Designing a minibinder for PilZ

The target is pilus assembly protein PilZ from a Francisellaceae bacterium.

Target sequence: MSEDTAEAKNVISIAIKDKSVLYAAYMPFVKEGGLFIPTKKPFSIGQKLSLMITLLEDPEKFPIEAEVVWCTPSGAQANRAAGIGLQFTGGESSALKRKIEGLLVTSLQSDKPTHTL

Starting binder: QFLYFKNFKELEKEVKKMASYLPDEAAKLFLKFFRRSKQYKKLKKNPNSSSEELRDFYAEFMFKARRKLLRAARQ

This is the structural model for those sequences.
């Protein structure tokens, strides 16, 4: 039997449309992968969220469960990006992690004549 | 208004809670960075820090810590 409230049923849609933004948002140091989402909305450490994530131009949607493990609130300094860090905990999180890492590996591998790595 | 700390102990508890979500090596670096921050010593000794001062320190620390952990993970 479900114990969900109306707020627990909310699914937050997040679209990351740029590899540079994805690279900046991805948190590889979080267990099982994580994603930093800029937001001024209030969240608490430990809060569980249901998300629907899309990446770049790919129409595939990744339904994932996540937990807030990182909060950077607004402060006095304007250069600071307020937001939350999410740890992937469920849903298609393994598939999402693999997809992100695949996209970022191809971004890191350059076929240009400049130096690599 | 998002995050409220009555005192430095509550801030420390939040930082330690976040460290528990990190793998061991990342957690060690995160806590080391916390304890070596310029304001850590000042705030730990000052029983009268305002919630705004504590939040501002927390925001700055978390911003810098994320960048430091990213750099370490990406080499």
């Amino acid at each position: 039997m479900s114990e969900d409230t109306a707020e627990a049923k909310n699914v937050i849609s997040i679209a990351i449309k740029d590899k540079s933004v994805l690279y900046a948002a991805y948190m590889p140091f979080v267990k099982e992968g994580g994603l930093f989402i800029p937001t001024k909305k209030p969240f608490s450490i430990g809060q569980k969220l249901s998300l629907m994530i899309t990446l770049l131009e790919d129409p595939e949607k990744f339904p994932i469960e996540a937990e807030v493990v990182w909060c950077t609130p607004s402060g006095a300094q304007a250069n600071r990006a307020a937001g939350i860090g999410l740890q992937f905990t469920g849903g298609e999180s393994s598939a999402l992690k693999r997809k992100i890492e695949g996209l970022l590996v191809t971004s890191l591998q350059s076929d240009k004549p400049t130096h690599t790595l | 208004q998002f995050l409220y700390f009555k005192n430095f102990k509550e801030l420390e508890k939040e930082v330690k809670k976040m460290a528990s979500y990190l793998p061991d090596e990342a957690a060690k670096l995160f806590l080391k960075f916390f304890r070596r921050s310029k304001q850590y010593k000042k705030l730990k000794k000052n029983p009268n820090s305002s919630s705004e001062e504590l939040r501002d320190f927390y925001a700055e620390f978390m911003f810098k810590a994320r960048r430091k952990l990213l750099r370490a993970a990406r080499q």

Nothing here is measured in an assay: all structures and effects on binding are a model's predictions.

Problem 1. The starting binder is the first parent. This step edits P to F at position 23, R to L at 66 and R to S at 74. In a loop, the binder's P23 touches target F29 and K31. In helix 4, its R66 hydrogen-bonds to the backbone of target A24 and lies against F29, F36 and W70, while its R74 bonds to the backbone of target Y23. Is the variant predicted to bind worse than the parent?

Solution. Yes, far worse, so the parent stays. Binder F23 adds a backbone bond to target F29, and S74 bonds to target Y23, but L66 loses target A24 and F36. The binder shifts, giving up other contacts with target I45 and W70. Leucine's inability to replace arginine's hydrogen bond may contribute, though no edit is isolated.

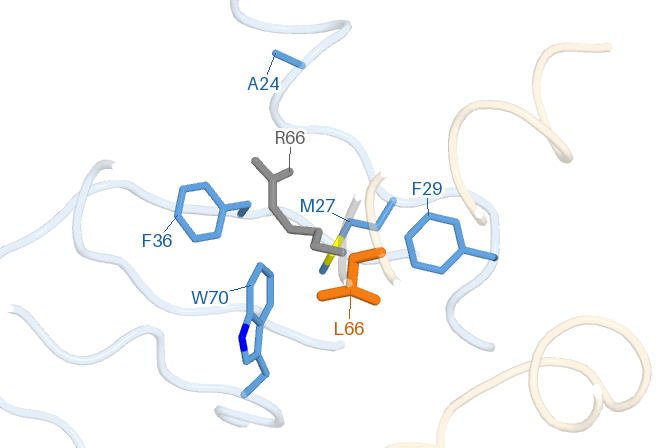
R to L at position 66, with the old side chain gray, the new one orange, and target A24, F29, F36 and W70 blue. The close-ups each come from a single predicted structure, whose polar contacts are dashed; the description keeps to bonds found in a majority of the models.

Problem 2. The binder's F63, in helix 4, rests against target R80. Would F to Y at position 63 leave predicted binding unaffected?

Solution. No, it drops sharply, and the edit is set aside. Tyrosine still meets target R80, but the binder moves and loses contacts with target I45, W70 and T72. The local contacts do not explain why one hydroxyl does so much.

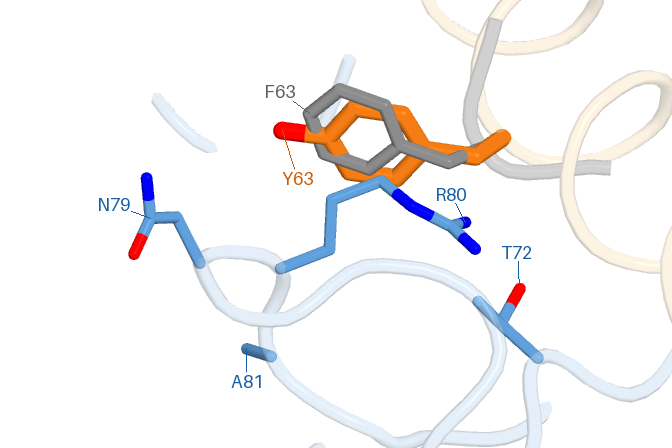
F to Y at position 63, beside target T72, N79, R80 and A81.

Problem 3. This step combines E to Y at position 14, M to A at 62 and F to Y at 63. The binder's E14, in helix 1, grazes target I45. In helix 4, its M62 touches target W70 and T72, and its F63 meets target R80. Should this variant be expected to gain binding?

Solution. Yes, it gains predicted binding and becomes the parent, carrying all three edits forward. Binder Y14 settles against target I45, A62 keeps target T72, and Y63 keeps target R80. Binder Y58 gains a hydrogen bond to the backbone of target C71. Since Y63 alone fares badly, the benefit probably depends on a ring covering the nonpolar I45, a closer fit at position 62, or both.

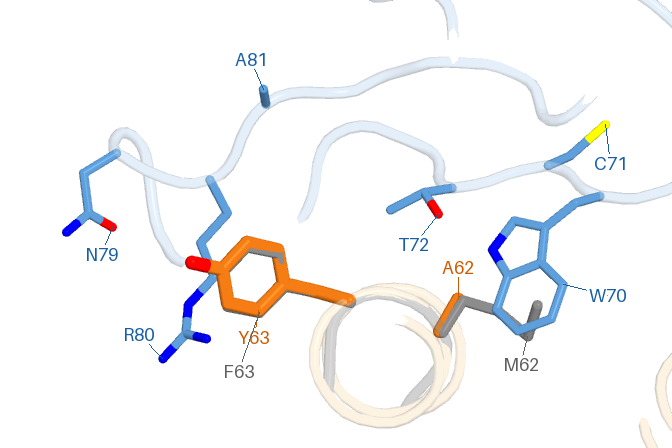
M to A at position 62 and F to Y at 63, near target W70, T72 and R80.

Problem 4. The binder's A59, in helix 4, sits against target P73. What is the predicted net effect of A to G at position 59?

Solution. Essentially none, and the parent stays. Glycine only skims target T72, P73 and R80, and binder A62 loses target T72. The methyl group at 59 appears dispensable.

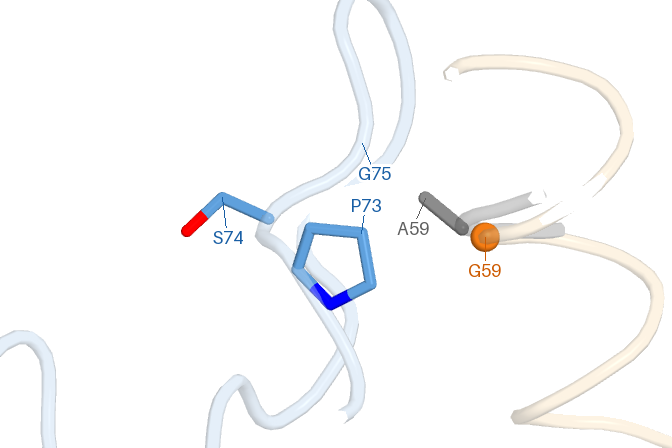
A to G at position 59, beside target P73, S74 and G75.

Problem 5. The binder's A62 touches target T72. Is modelled binding worse after A to L at position 62?

Solution. Yes, it is worse, so alanine stays. Leucine reaches target W70 as well as T72, as the original methionine does. Despite the added contact, its bulk may keep helix 4 from sitting close.

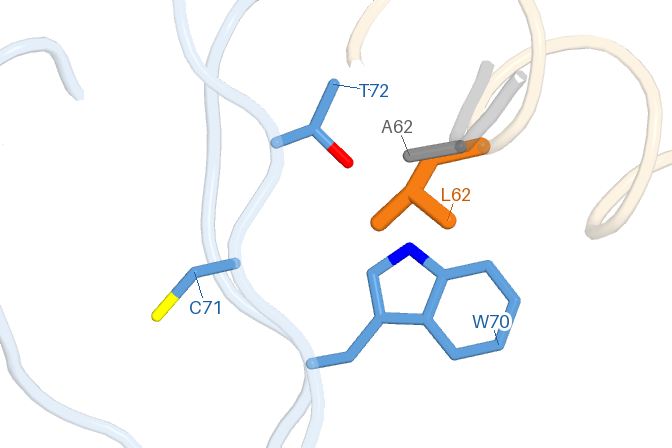
A to L at position 62, with target W70, C71 and T72.

Problem 6. The binder's A65, in helix 4, lies against target W70. Is it true that A to L at position 65 would leave predicted binding unaffected?

Solution. No, it falls steeply, and the edit is dropped. Leucine touches the same tryptophan and finds no new partner. The contacts do not explain the loss, though the space beside the ring may suit only a small side chain.

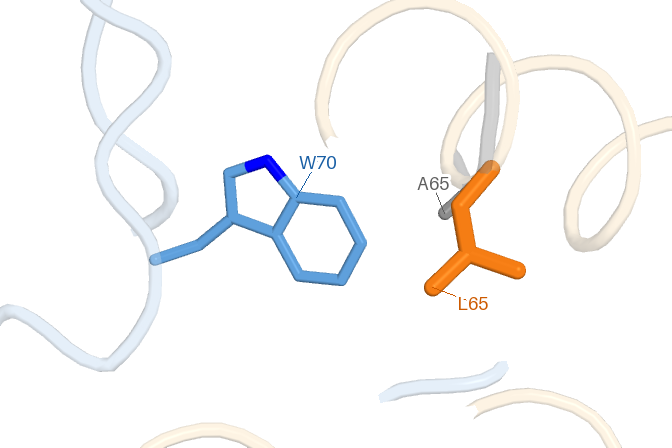
A to L at position 65, beside target W70.

Problem 7. The edits are L to A at position 22, A to S at 59 and E to Q at 60. The binder's loop residue L22 touches target F29. In helix 4, its A59 meets target P73, and its E60 forms a salt bridge with target R80. Should this count as a predicted gain of binding?

Solution. No, it is a large predicted loss, and the parent stays. The variant cannot be placed reliably on the target, so its contacts are unknown. Reduced nonpolar cover for target F29 is one possible cause.

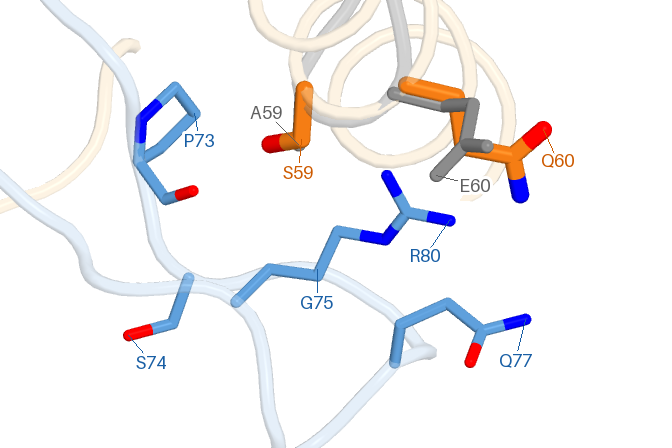
A to S at position 59 and E to Q at 60, overlaid on the parent's pose near target P73 and R80.

Problem 8. In helix 4, the binder's A59 touches target P73, A65 touches target W70, and L70 touches target P28 and F29. What is the computed net effect of A to N at position 59, A to V at 65 and L to V at 70?

Solution. A large loss in computed binding, so none is kept. Binder N59 and V65 retain their partners, but V70 reaches only target F29. Binder R74 gains a bond to target Y23, while R66 loses its bond to target A24 and A62 leaves target T72. Crowding at 65 would agree with step 6, but any of the edits could contribute.

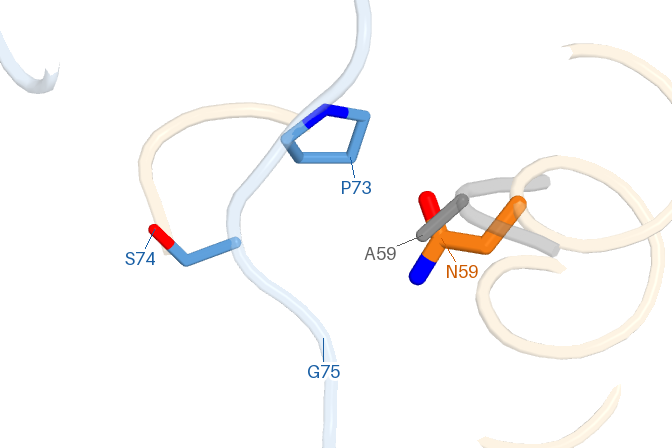
A to N at position 59, near target P73, S74 and G75.

Problem 9. The parent's A59 rests on target P73. Is the binder expected to bind worse after A to W at position 59?

Solution. Yes, and alanine stays. Tryptophan hydrogen-bonds to the backbone of target P73 and spreads over P73, G75 and R80, while binder A62 loses target T72. The large ring may make its own contacts at the expense of the helix's fit.

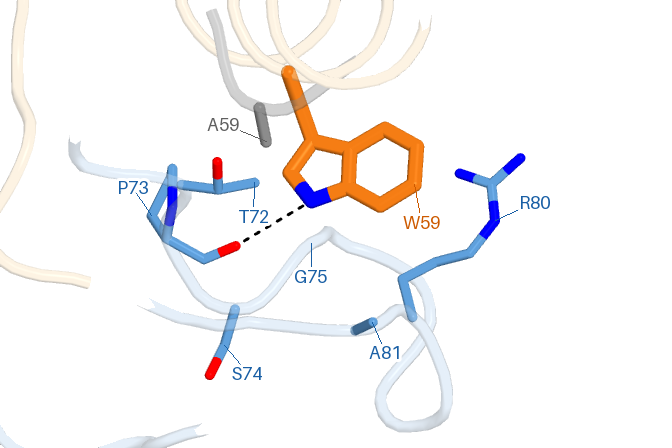
A to W at position 59, among target T72, P73, G75 and R80.

Problem 10. The binder's E60 pairs its negative charge with target R80. Would E to Q at position 60 leave modelled binding unaffected?

Solution. Yes, essentially, and the parent stays. Glutamine makes no lasting target contact, and binder Y63 moves from target R80 to A81. The salt bridge seems to add little, which points suspicion in step 7 toward the other edits or their combination.

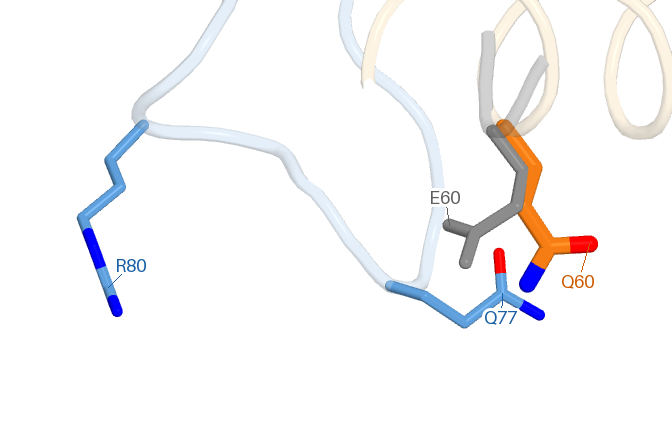
E to Q at position 60, near target Q77 and R80.

Problem 11. The binder's A62 lies against target T72. Should A to I at position 62 be expected to gain binding?

Solution. No, it loses predicted binding and is discarded. Isoleucine touches target W70 and T72, but binder A65 loses its contact with that tryptophan. As with leucine, extra bulk probably props the helix away.

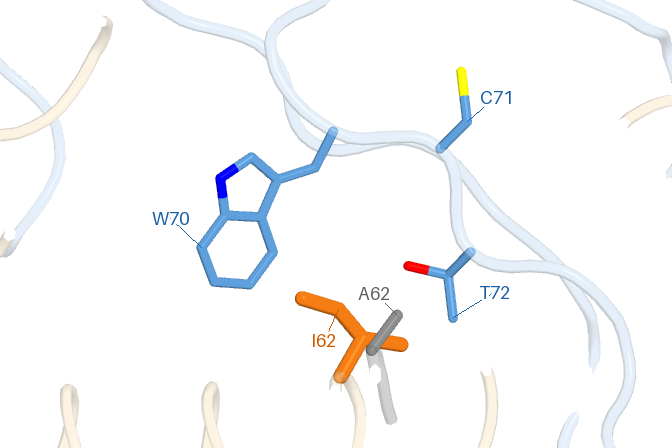
A to I at position 62, with target W70, C71 and T72.

Problem 12. The binder's Y21, in helix 1, touches target I45, E67 and V69 and hydrogen-bonds to E67. Its L22 meets target F29, and its K64, in helix 4, grazes target R80. What is the predicted net effect of Y to G at position 21, L to F at 22 and K to H at 64?

Solution. No clear net effect, so the parent stays. Binder G21 only brushes target K31 and Q87, F22 contacts target F29 and W70, and H64 remains marginal. The new ring at 22 may offset the lost tyrosine, but the step cannot separate them.

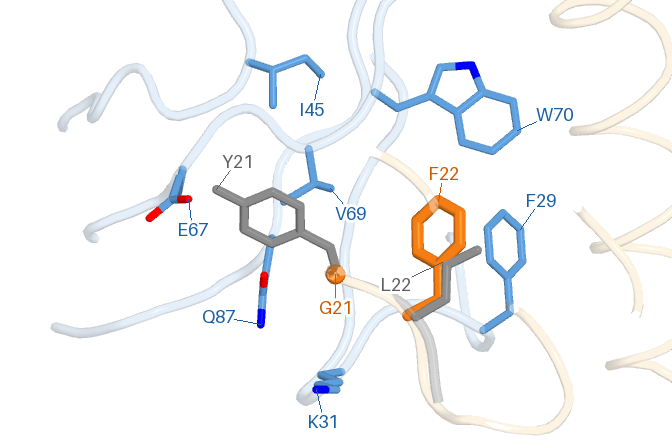
Y to G at position 21 and L to F at 22, near target F29, E67, V69 and W70.

Problem 13. This step edits F to M at position 30, K to R at 64 and R to K at 74. The binder's F30, in helix 2, touches target W70, K64 skims target R80, and R74 lies on target Y23 and bonds to its backbone. Is predicted binding worse than the parent's?

Solution. No, it is about the same, and the parent is retained. Binder M30 still meets target W70, K74 touches and hydrogen-bonds to target Y23, and R64 has no stable partner. Each edit preserves nonpolar character or positive charge, which probably explains the tolerance.

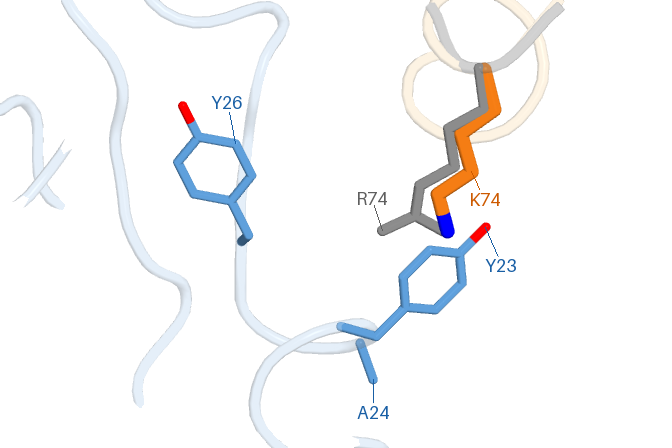
R to K at position 74, beside target Y23, A24 and Y26.

Problem 14. Binder Y21 hydrogen-bonds to target E67, and R74 to the backbone of target Y23. Binder Y58, in helix 4, bonds to the backbone of target C71 and touches C71 and P73. Would Y to L at position 21, Y to V at 58 and R to L at 74 leave computed binding unaffected?

Solution. No, it drops greatly, and the parent stays. Binder L21, V58 and L74 touch target V69, P73 and Y23 respectively, but these side chains cannot hydrogen-bond. Other contacts rearrange, including a new bond from binder Y14 to the backbone of target C71. The lost polar contacts plausibly outweigh this, though their separate shares are unknown.

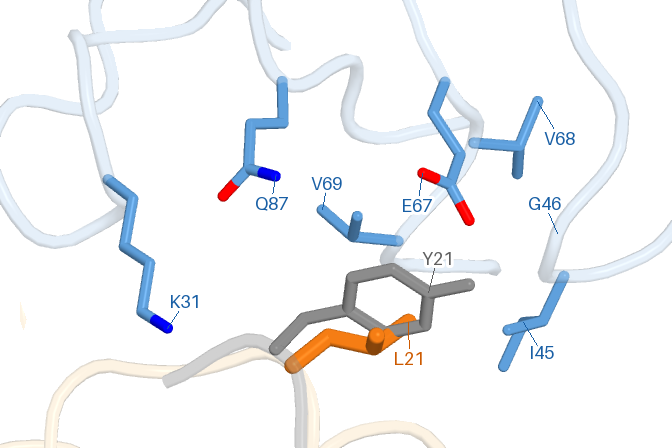
Y to L at position 21, near target I45, E67 and V69.

Problem 15. Along helix 4, the binder's A62 touches target T72, L69 covers target F29 and W70, and R74 bonds to the backbone of target Y23. Should A to K at position 62, L to A at 69 and R to L at 74 be expected to gain binding?

Solution. No, predicted binding is far worse, and the edits are dropped. No dependable bound arrangement emerges, so there are no contacts to explain it. A long charged residue at 62, less nonpolar cover at 69 and a missing hydrogen bond at 74 are all candidates.

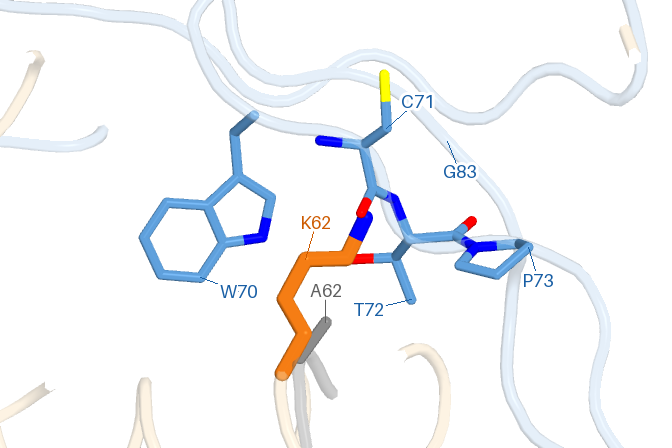
A to K at position 62, overlaid on the parent's pose near target W70, T72 and P73.

Problem 16. In the current parent, the binder's loop residue P23 touches target K31. What is the modelled net effect of P to K at position 23?

Solution. A net gain in modelled binding, and this variant becomes the parent. Lysine lies along target F29, V30 and K31, hydrogen-bonds to the backbone of target P28, and pairs backbone to backbone with F29. Binder Y21 gains a backbone bond to target K31, and L22 reaches target V30, although L70 loses target P28. Proline lacks a backbone NH, so replacing it probably helps the two loops pair. Phenylalanine makes the F29 bond too in step 1, where the accompanying edits may mask any benefit.

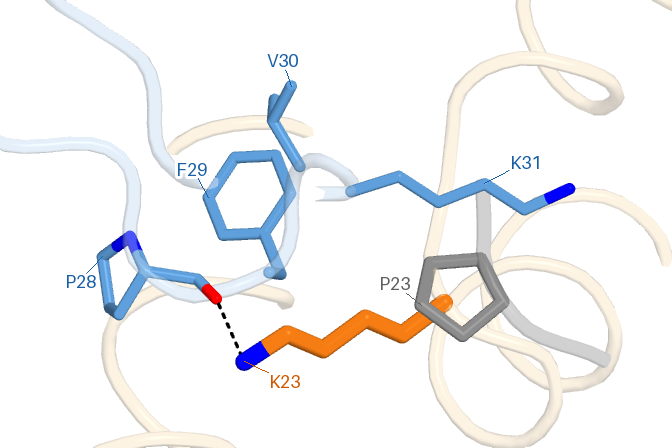
P to K at position 23, along target P28, F29, V30 and K31.

Problem 17. The edits are L to V at position 3, A to S at 26 and R to Y at 55. The binder's loop residue L3 grazes target P73, A26 in helix 2 grazes target F29, and R55 in helix 4 bonds to the backbone of target S74. Is the variant predicted to bind worse?

Solution. No, about the same, so the parent stays. Binder V3 contacts target C71 and P73, S26 meets target F29, and Y55 keeps the bond to target S74 while touching P73. These added contacts may be too peripheral to matter.

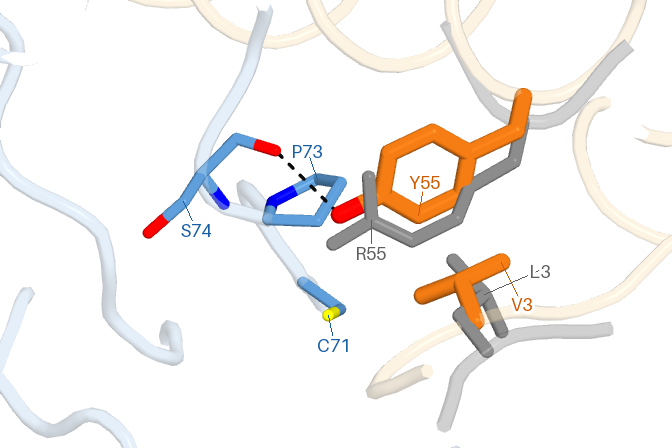
R to Y at position 55 and L to V at 3, near target C71, P73 and S74.

The best design comes from step 16 and is predicted to bind far better than the start, with a confidently modelled interface. It carries E to Y at position 14, P to K at 23, M to A at 62 and F to Y at 63.

Final binder: QFLYFKNFKELEKYVKKMASYLKDEAAKLFLKFFRRSKQYKKLKKNPNSSSEELRDFYAEFAYKARRKLLRAARQ

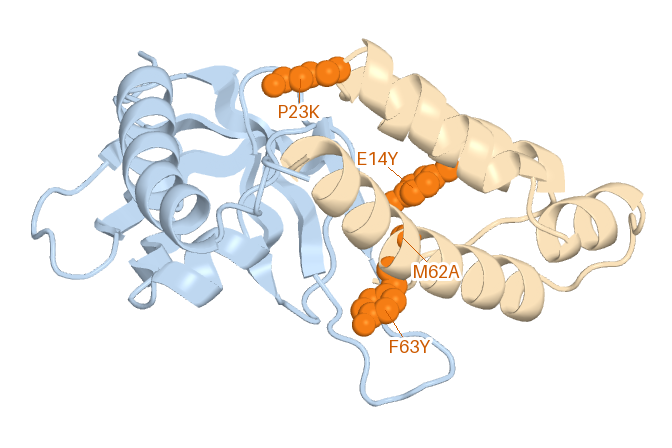
The whole final complex, with the target pale blue, the binder pale orange and side chains that differ from the start as orange spheres.

The predictions favor a binder that surrounds target F29 and W70 with nonpolar side chains, here from binder positions 18, 22, 30, 65, 69 and 70, and covers target I45 with tyrosines at 14 and 21. They favor alanine at binder positions 62 and 65 and a small residue at 59, where helix 4 crosses target W70 to P73.

Around this core, the favored design hydrogen-bonds to the target's backbone: binder K23 to target P28 and F29, Y58 to target C71, R66 to target A24, and R74 to target Y23. Lysine appears tolerable at 74, and the salt bridge from 60 optional. The predictions argue against bulk at 59, 62 or 65, proline at 23, and tyrosine at 63 without its companion edits. Less certainly, since the edits come in groups, they also disfavor alanine at 22 or 69 and purely nonpolar side chains at 58, 66 or 74.